# Minibinder steps against the OmpA-like transmembrane domain protein from Oceanospirillaceae

Target, an outer membrane protein OmpA-like transmembrane domain-containing protein from Oceanospirillaceae: MAPFRLVAASLLLCSASNLYADGGFVSLQTGITDSQDMDSFGTPVKVNFGPNITDSLALEFGLLDMGEAGYDDPSIDFSEADREQAPVFRGVGSGTVSQQSANDDEPASSTYRGLSTIRPQGFLVMLRYRIQLLEQLDFFLKTGANIWSGDYQQTEITAQVDASGEPVVTQVKGKQGKASAVDQITGGGFIWHAGNGFAARAELVTTALDSQDFERVRFQLVTLGVHYEF

Starting minibinder, the first template: DKKIVKFIYEAMILFSQSLIASYKNAKEKNNGFPTKLFKIAFKMLYKFLKEFEKQYKKYLSKEEKKKLKKVLKDIKEMLKEIDEKEKKQ

Computed backbone of the complex, before any changes:
């Protein structure tokens, strides 16, 4: 099922007030963000809510601020570079490198393009399935859609060895913008019920931000928080 | 581009209705539910809606803008109700 159709079906279901016959929930969580594609991270905040559809299945809406993630500019290795051999970018992360061969007028050059920062904020629509492990302890899995937008910055760097044999950076260009997309988000965790509807909640989710504006960035979030069943 | 903006708009309207329904159901069960969790949720949703309004207002029709403003008003009313309930405690 395409992500848009899953989200649309979930939203239509949530407008039926009889879905709350088995109660609902609300939770607030924070934790850490991590990514193999980024170097630094802010603190995520997530609010979840929705109806319990059955004893095991809940429709889970979320509001997610992932914080600002960053990636440092790559280093440039000129050690084997000359007019015919472009410099090499090291530590490019999710960025891309393109090369232009030398010609009569210009030496060989390399151009790096990569995401420098992004602060994703999103609406989550997920189905959560729970399994009771112990009297007070649930394990759950969940999957759904992350409808996100975020402010981003990209950096473009061009490097070469000039006609005199000197290493030079001929261009450093920044680009800023906003990106929006719908991506899959999947995760799982534990809910420990403390009584009177209150519980502690821990979860791990994984998602990717796949936008036309930059190369796909993968994220994992580990969060802890308060969960309330009503 | 314009298609995803319209999709996000529809999602935000239904999210707002769903959060209000969740709040009303929690209140109906009359179990001393934690108003602060809902307060945080409504504040966060209001912030997201206002940012969307400022950023993408020109892509919305007159009817869509009117509906968005009504939703923002409804959320403010829920926050006001929560504040009054907390003062009585």
């Amino acid at each position: 099922m395409a992500p848009f159709r899953l989200v649309a079906a979930s939203l239509l279901l949530c407008s039926a007030s009889n879905l709350y016959a088995d109660g609902g929930f609300v939770s607030l969580q924070t934790g850490i963000t991590d990514s193999q594609d980024m170097d630094s991270f802010g603190t995520p905040v997530k609010v979840n809510f929705g109806p319990n559809i059955t004893d095991s299945l809940a429709l889970e809406f979320g509001l997610l601020d992932m914080g600002e993630a960053g990636y440092d500019d790559p280093s440039i290795d000129f050690s084997e570079a000359d007019r015919e051999q472009a410099p090499v970018f090291r530590g490019v992360g999710s960025g891309t490198v393109s090369q232009q061969s030398a010609n009569d007028d210009e030496p060989a050059s390399s151009t790096y393009r990569g995401l420098s920062t992004i602060r994703p904020q999103g609406f989550l629509v997920m189905l959560r399935y729970r399994i009771q492990l112990l009297e007070q302890l649930d394990f759950f899995l969940k999957t759904g859609a992350n409808i996100w937008s975020g402010d981003y910055q990209q950096t473009e760097i061009t490097a070469q060895v000039d006609a005199s044999g000197e290493p030079v950076v001929t261009q450093v260009k920044g680009k800023q913008g906003k990106a929006s997309a719908v991506d899959q988000i999947t995760g799982g965790g534990f809910i420990w019920h403390a009584g009177n509807g209150f519980a502690a909640r821990a979860e791990l989710v994984t998602t990717a931000l796949d936008s036309q504006d930059f190369e796909r960035v993968r994220f994992q979030l580990v969060t802890l928080g308060v969960h309330y069943e009503f | 581009d314009k298609k995803i903006v319209k999709f996000i708009y529809e999602a935000m309207i239904l999210f707002s209705q769903s959060l209000i329904a969740s709040y009303k159901n929690a209140k109906e069960k009359n179990n001393g539910f934690p108003t602060k969790l809902f307060k945080i949720a409504f504040k966060m949703l209001y912030k997201f809606l206002k940012e969307f309004e400022k950023q993408y207002k020109k892509y919305l029709s007159k009817e869509e803008k009117k509906k968005l403003k009504k939703v923002l008003k409804d959320i403010k009313e829920m926050l006001k109700e929560i504040d009054e309930k907390e003062k009585k405690q």

All structures, contacts and binding effects on this page come from computational prediction; none has been measured in a laboratory.

## Around Tyr20 and the connecting loop

Step 1 is S22Q, in the binder's first helix. The edited design is expected to be a much weaker binder than the template, so Ser22 stays. In the template, Ser22 hydrogen-bonds to the target's Tyr20 and rests against it. With Gln22 the model finds no dependable docking, so there are no new contacts to read. The longer side chain may fit poorly beside Tyr20 in this template.

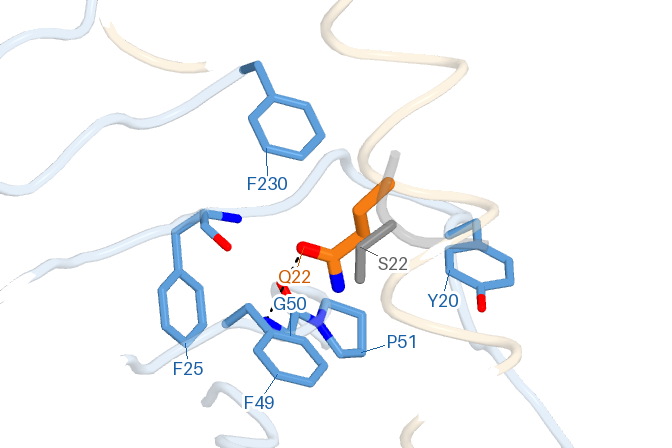
Close-up of S22Q, with the old side chain in gray, the new one in orange and target residues including Tyr20, Gly50 and Phe230 in blue. Only one of the repeated predictions is pictured each time, with dashes for its possible hydrogen bonds; the description keeps to bonds found in a majority of the models.

Step 2 is P34G, in the loop between the binder's two helices. Predicted binding is essentially unchanged, and the template keeps Pro34. Pro34 sits against the target's Phe198 and Tyr228, while Gly34 makes only slight contact with Val26 and Tyr228. Elsewhere, binder Leu37 gains contact with Val226, and the backbone hydrogen bond from binder Ser18 to Tyr20 disappears. Glycine has no side chain to pack, but the gain at Leu37 may offset part of that loss.

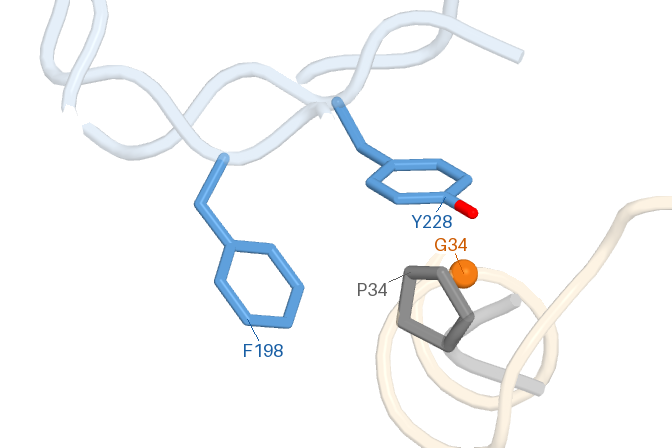
Close-up of P34G beside target residues Phe198 and Tyr228.

Step 3 is A26I, near the end of the first helix. The edit is predicted to weaken binding greatly, and Ala26 is retained. This small residue lies against the target's Phe230. The Ile26 variant has no reliably predicted interface. Isoleucine is just as greasy but much bulkier, so lack of room is a plausible reason.

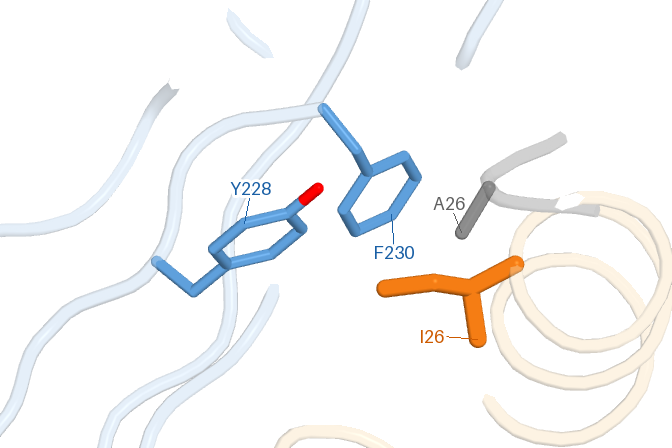
Close-up of A26I beside target residues Tyr228 and Phe230.

## The first helix along Phe61 and Phe4

Step 4 combines L14W and F15W, neighbours on the first helix. The pair is predicted to bind much worse, and neither edit is kept. Leu14 touches the target's Leu11, while Phe15 is buried among Leu11, Phe49, Phe61, Leu63, Phe123 and Val125. No trustworthy docked arrangement emerges for the double variant. Two large tryptophans may overfill this crowded region, though the step cannot say which one matters more.

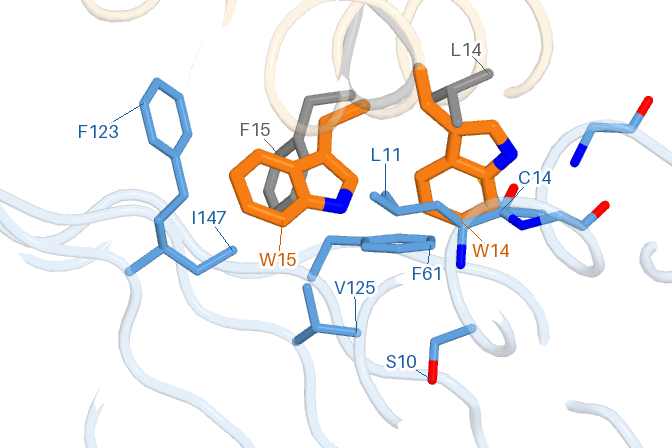
Close-up of L14W and F15W, laid onto the earlier design's pose, near target residues Leu11, Phe61, Phe123 and Val125.

Step 5 combines F7I and A21K, also on the first helix. Predicted binding is much weaker, and the template is unchanged. Phe7 packs against the target's Phe4 and Val7, and Ala21 lies lightly against Tyr20. The model cannot place the double variant with any certainty. Isoleucine removes an aromatic ring and lysine adds a charge, but the two effects cannot be separated here.

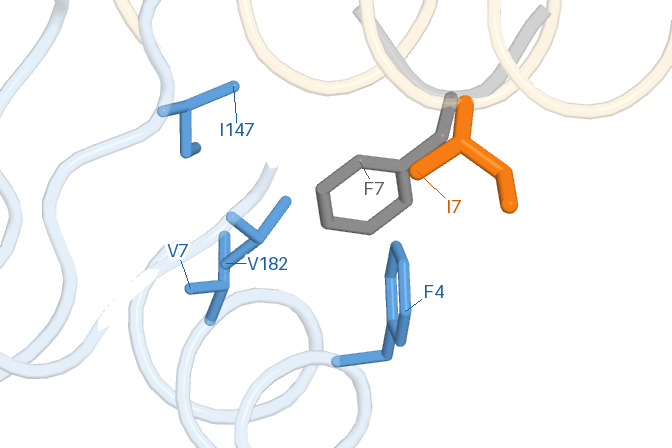
Close-up of F7I, laid onto the earlier design's pose, near target residues Phe4, Val7, Ile147 and Val182.

## The second helix at Val26 and the first at Phe123

Step 6 is L37R, at the start of the binder's second helix. The edited binder is expected to be much weaker, so Leu37 remains. Leu37 packs against the target's Val26 and Leu28, both greasy. With Arg37, the predicted docking is too uncertain to interpret. A likely reason is that a charged side chain is poorly matched to this nonpolar patch.

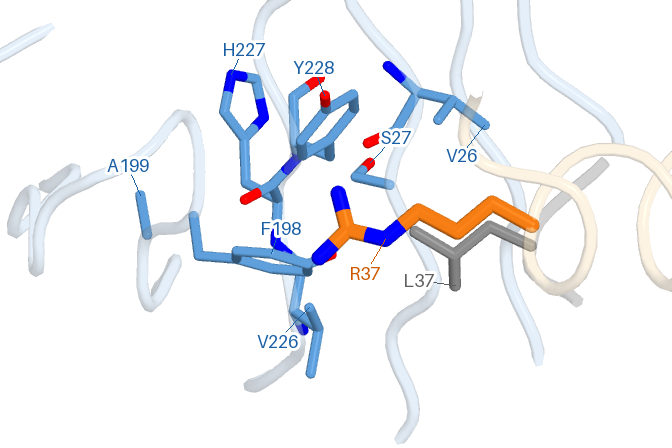
Close-up of L37R, laid onto the earlier design's pose, near target residues Val26, Phe198, Val226 and Tyr228.

Step 7 is M12N, in the first helix. This edit is predicted to improve binding by a large margin, and Asn12 enters the template. Both Met12 and Asn12 pack against the target's Phe123. Around the edit, binder Ala11 gains contact with Phe123, Leu14 with Phe61 and Phe15 with Leu124, while Ile8 loses Ile147. The smaller asparagine may let its neighbours settle closer, but the contacts alone do not account for so large a gain.

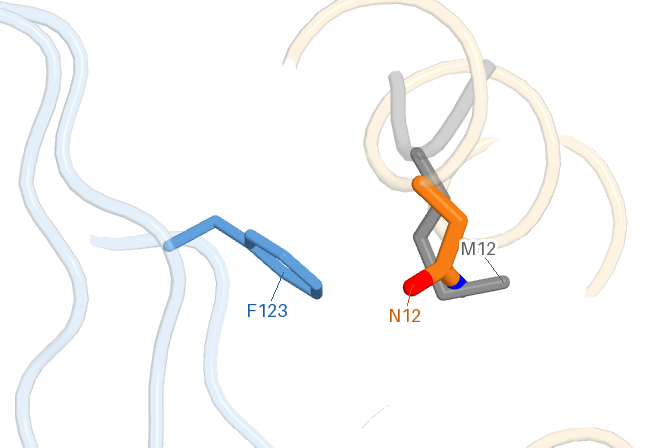
Close-up of M12N beside target residue Phe123.

## Polar contacts at Tyr20 and Gln121

Step 8 combines S18Q in the first helix with E51D in the second. The pair is predicted to bind better than the template, and both edits are carried forward. Ser18 packs on the target's Phe61 and makes a backbone hydrogen bond to Tyr20. Gln18 keeps both, adds a side-chain hydrogen bond to Tyr20 and also reaches Cys14. Asp51 retains Glu51's hydrogen bond to Gln121, where binder Lys47 now bonds too, and Phe48 gains Leu64 and Asp65. The extra polar contacts may help, but the gain belongs to the pair.

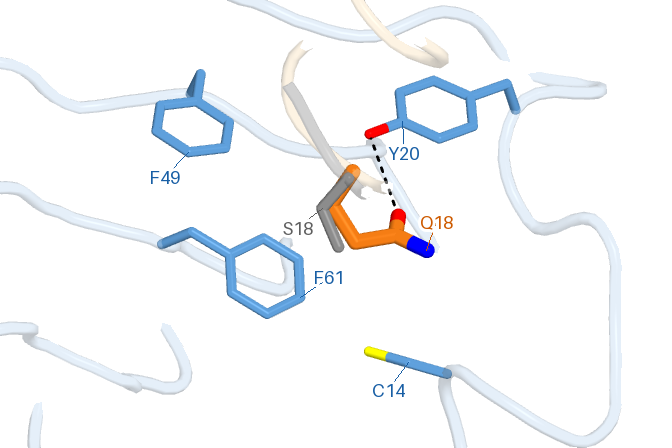
Close-up of S18Q beside target residues Cys14, Tyr20, Phe49 and Phe61.

Step 9 is D51S, at the position just changed. Predicted binding is much weaker, and Asp51 stays in the template. Asp51 hydrogen-bonds to the target's Gln121, whereas Ser51 only grazes it, and binder Lys47 loses its own bond there. Ile4 gains Val182 at the other end of the binder. Serine is shorter and uncharged, which may explain the lost bond, though the drop looks large for that alone.

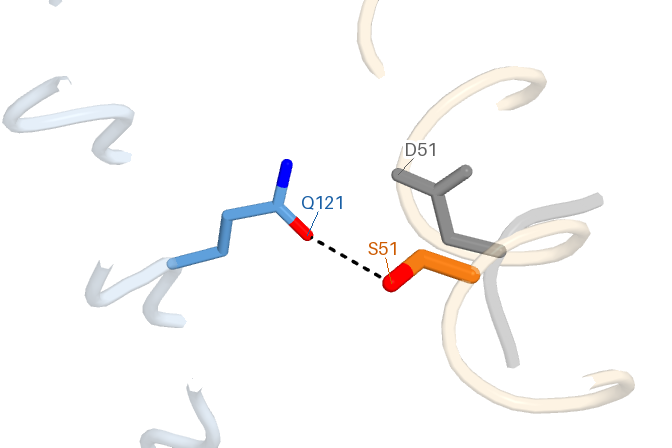
Close-up of D51S beside target residue Gln121.

## From the Phe4 end to Leu63

Step 10 is F7L, back in the first helix. The variant is expected to be a stronger binder, and Leu7 joins the template. Phe7 now packs against the target's Phe4, Val7, Ile147 and Val182; Leu7 keeps Phe4 and Ile147. Binder Phe15 meanwhile gains Phe49. Leucine stays greasy while being smaller than phenylalanine, which may suit this end of the interface, but the contact list does not plainly show why it does better.

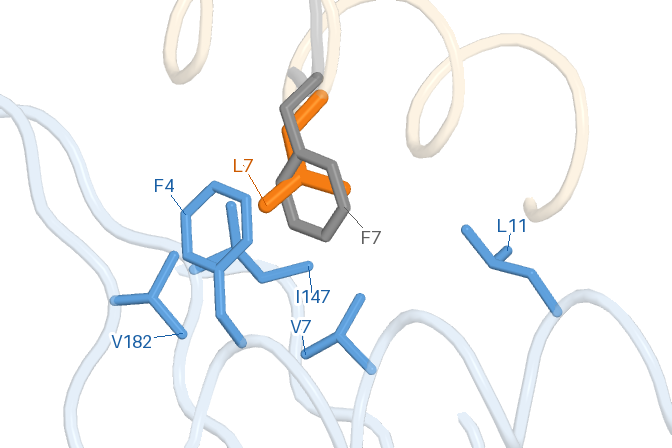
Close-up of F7L beside target residues Phe4, Val7, Leu11, Ile147 and Val182.

Step 11 is L45M, in the second helix. No real change in binding is predicted, and the template keeps Leu45. Leu45 packs on the target's Leu63; Met45 does too and also reaches Phe123. Binder Ala41 gains Val47, while Phe15 loses Leu63. One greasy side chain replaces another of similar size, in keeping with the even result.

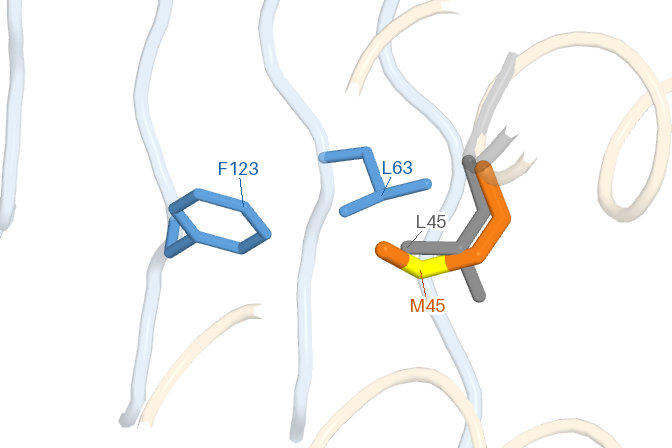
Close-up of L45M beside target residues Leu63 and Phe123.

## The Lys178 edge and the Phe123 centre

Step 12 is Q55Y, toward the far end of the second helix. Predicted binding holds level, and Gln55 remains. Both Gln55 and Tyr55 pack against the target's Lys178, and the neighbouring binder Tyr56 comes to touch it as well. The added aromatic ring appears to bring little beyond the contact already present.

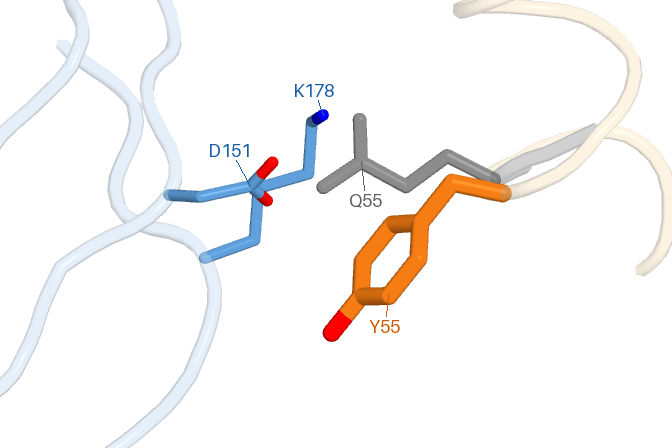
Close-up of Q55Y beside target residues Asp151 and Lys178.

Step 13 combines N12I and L14F in the first helix. The double variant is predicted to bind much worse, and the template stands. Ile12 still packs on the target's Phe123, but Phe14 keeps only Phe61 where Leu14 also touched Leu11 and Cys14. Binder Leu7 loses Ile147. The bulkier phenylalanine may fit less well, though these modest losses do not fully explain the drop.

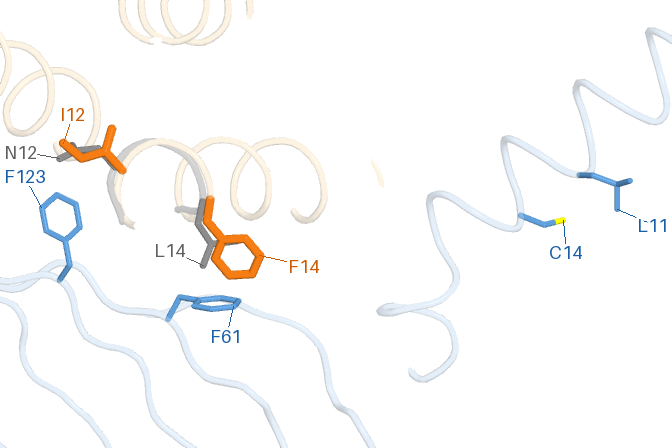
Close-up of N12I and L14F beside target residues Leu11, Cys14, Phe61 and Phe123.

Step 14 combines N12H and L19Y, again in the first helix. This pair is predicted to impair binding severely, and neither edit is adopted. His12 still packs on the target's Phe123, and Tyr19 on Phe49, as their predecessors did. Around them, Ile8 gains Ile147, Gln18 gains Cys14 and Ala41 gains Val47, while Leu7 loses Ile147, Ala11 loses Phe123 and Phe15 loses Leu63. This mixed exchange gives no clear reason for the result.

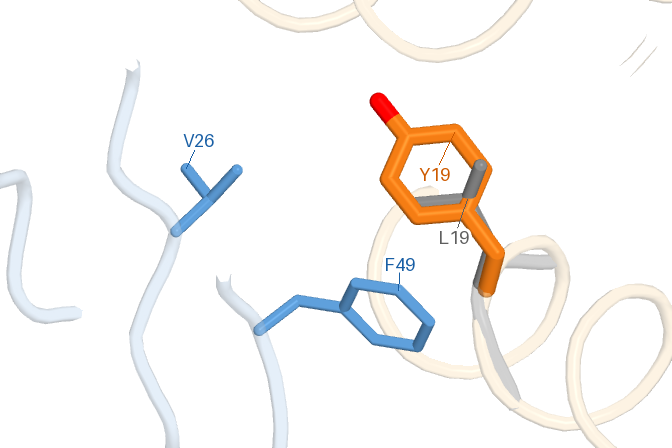
Close-up of L19Y beside target residues Val26 and Phe49.

Step 15 combines L7A and N12V. Much weaker binding is predicted, and Leu7 and Asn12 stay. Leu7 covers the target's Phe4 and Ile147, and Asn12 lies on Phe123. For the double variant the model offers no docking firm enough to describe. Alanine has far less greasy surface than leucine, a plausible contribution, but the valine edit may share the blame.

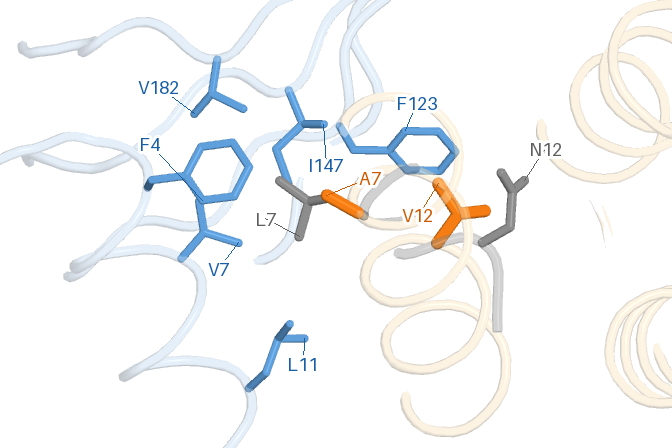
Close-up of L7A and N12V, laid onto the earlier design's pose, near target residues Phe4, Phe123, Ile147 and Val182.

## Both helices, from Ile8 to Gln55

Step 16 combines I8Y in the first helix with F38Q in the second. The edited design is expected to bind far more weakly, and the template is kept. Ile8 has only light contact with the target's Phe123, Ile147, Trp148 and Ser180, whereas Phe38 packs on Val26. Neither new residue has a dependable predicted position. Polar glutamine is a poor substitute for a greasy ring beside valine, but the tyrosine could matter as well.

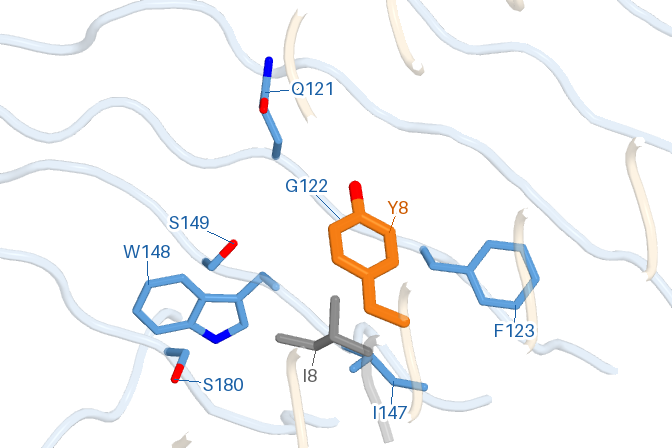
Close-up of I8Y beside target residues Phe123, Ile147, Trp148 and Ser180.

Step 17 is S22Q, now made in a template carrying Asn12, Gln18, Asp51 and Leu7. Predicted binding is about the same, and Ser22 remains. Gln22 gives up Ser22's hydrogen bond and packing at the target's Tyr20 and packs on Gly50 and Phe230 instead. Binder Gln18 loses both hydrogen bonds to Tyr20, Ala21 loses its contact there, and Phe38 gains Phe230. New packing may compensate for the lost polar contacts. The same edit is far more harmful in step 1, so its effect depends on the surrounding sequence.

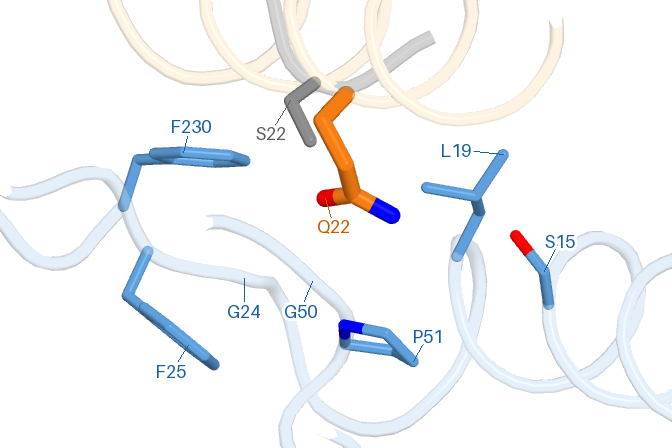
Close-up of S22Q in the later template, beside target residues Phe25, Gly50 and Phe230.

Step 18 is Q55D, at the edge of the second helix. The model predicts no meaningful change in binding, and Gln55 is kept. Asp55 still packs on the target's Lys178 and forms a salt bridge with it, but also sits close to the like-charged Asp151. Attraction to one and repulsion from the other may roughly cancel.

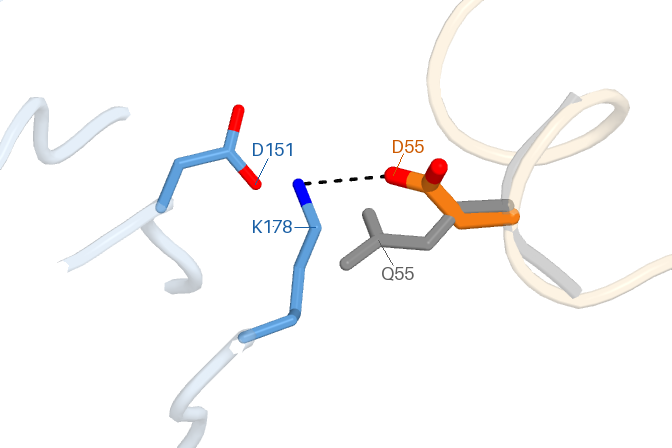
Close-up of Q55D beside target residues Asp151 and Lys178.

## The resulting design

The best design is the template after step 10, carrying M12N, S18Q, E51D and F7L. It is predicted to bind much better than the starting design.

Final minibinder: DKKIVKLIYEANILFSQQLIASYKNAKEKNNGFPTKLFKIAFKMLYKFLKDFEKQYKKYLSKEEKKKLKKVLKDIKEMLKEIDEKEKKQ

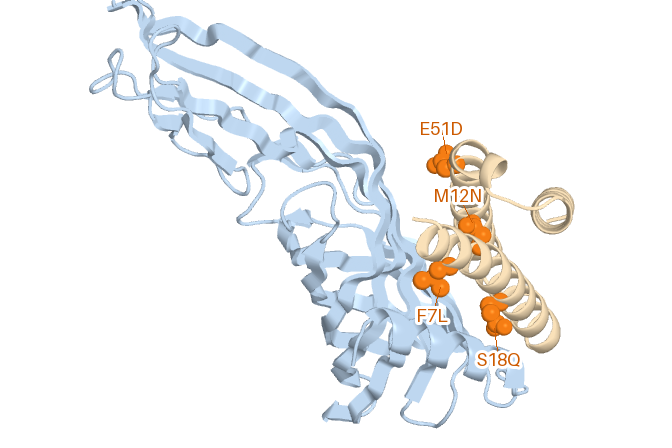
The whole final complex, with the target in pale blue, the binder in pale orange and the side chains that differ from the start as orange spheres.

## What this target wants from a binder

The predictions favor two helices with greasy faces against the target. On the first, Leu7 covers Phe4 and Ile147, Leu14 and Phe15 pack around Phe61, and Leu19 meets Phe49. Leucine is favored over phenylalanine at 7; isoleucine and alanine there fare badly, but only in pairs. Larger aromatics at 14, 15 and 19 also appear only in losing pairs, so caution is better supported than a firm ban.

Asn12 is the clearest single gain. Isoleucine, histidine and valine there all accompany large predicted losses, each alongside another edit. Position 26 favors a small residue beside Phe230, and isoleucine is strongly disfavored.

On the second helix, Leu37 should stay greasy against Val26 and Leu28, with arginine avoided. Phe38 probably should too, though its glutamine edit was paired. Asp51 is favored over serine at Gln121. Gln18 looks useful at Tyr20, but its gain came together with E51D.

Positions 34, 45 and 55 tolerate the edits seen here, and 22 depends on context. One caution concerns the target itself: its first residues resemble a signal peptide, which is normally removed from mature outer membrane proteins, so contacts with Phe4, Leu11 and Cys14 deserve particular doubt.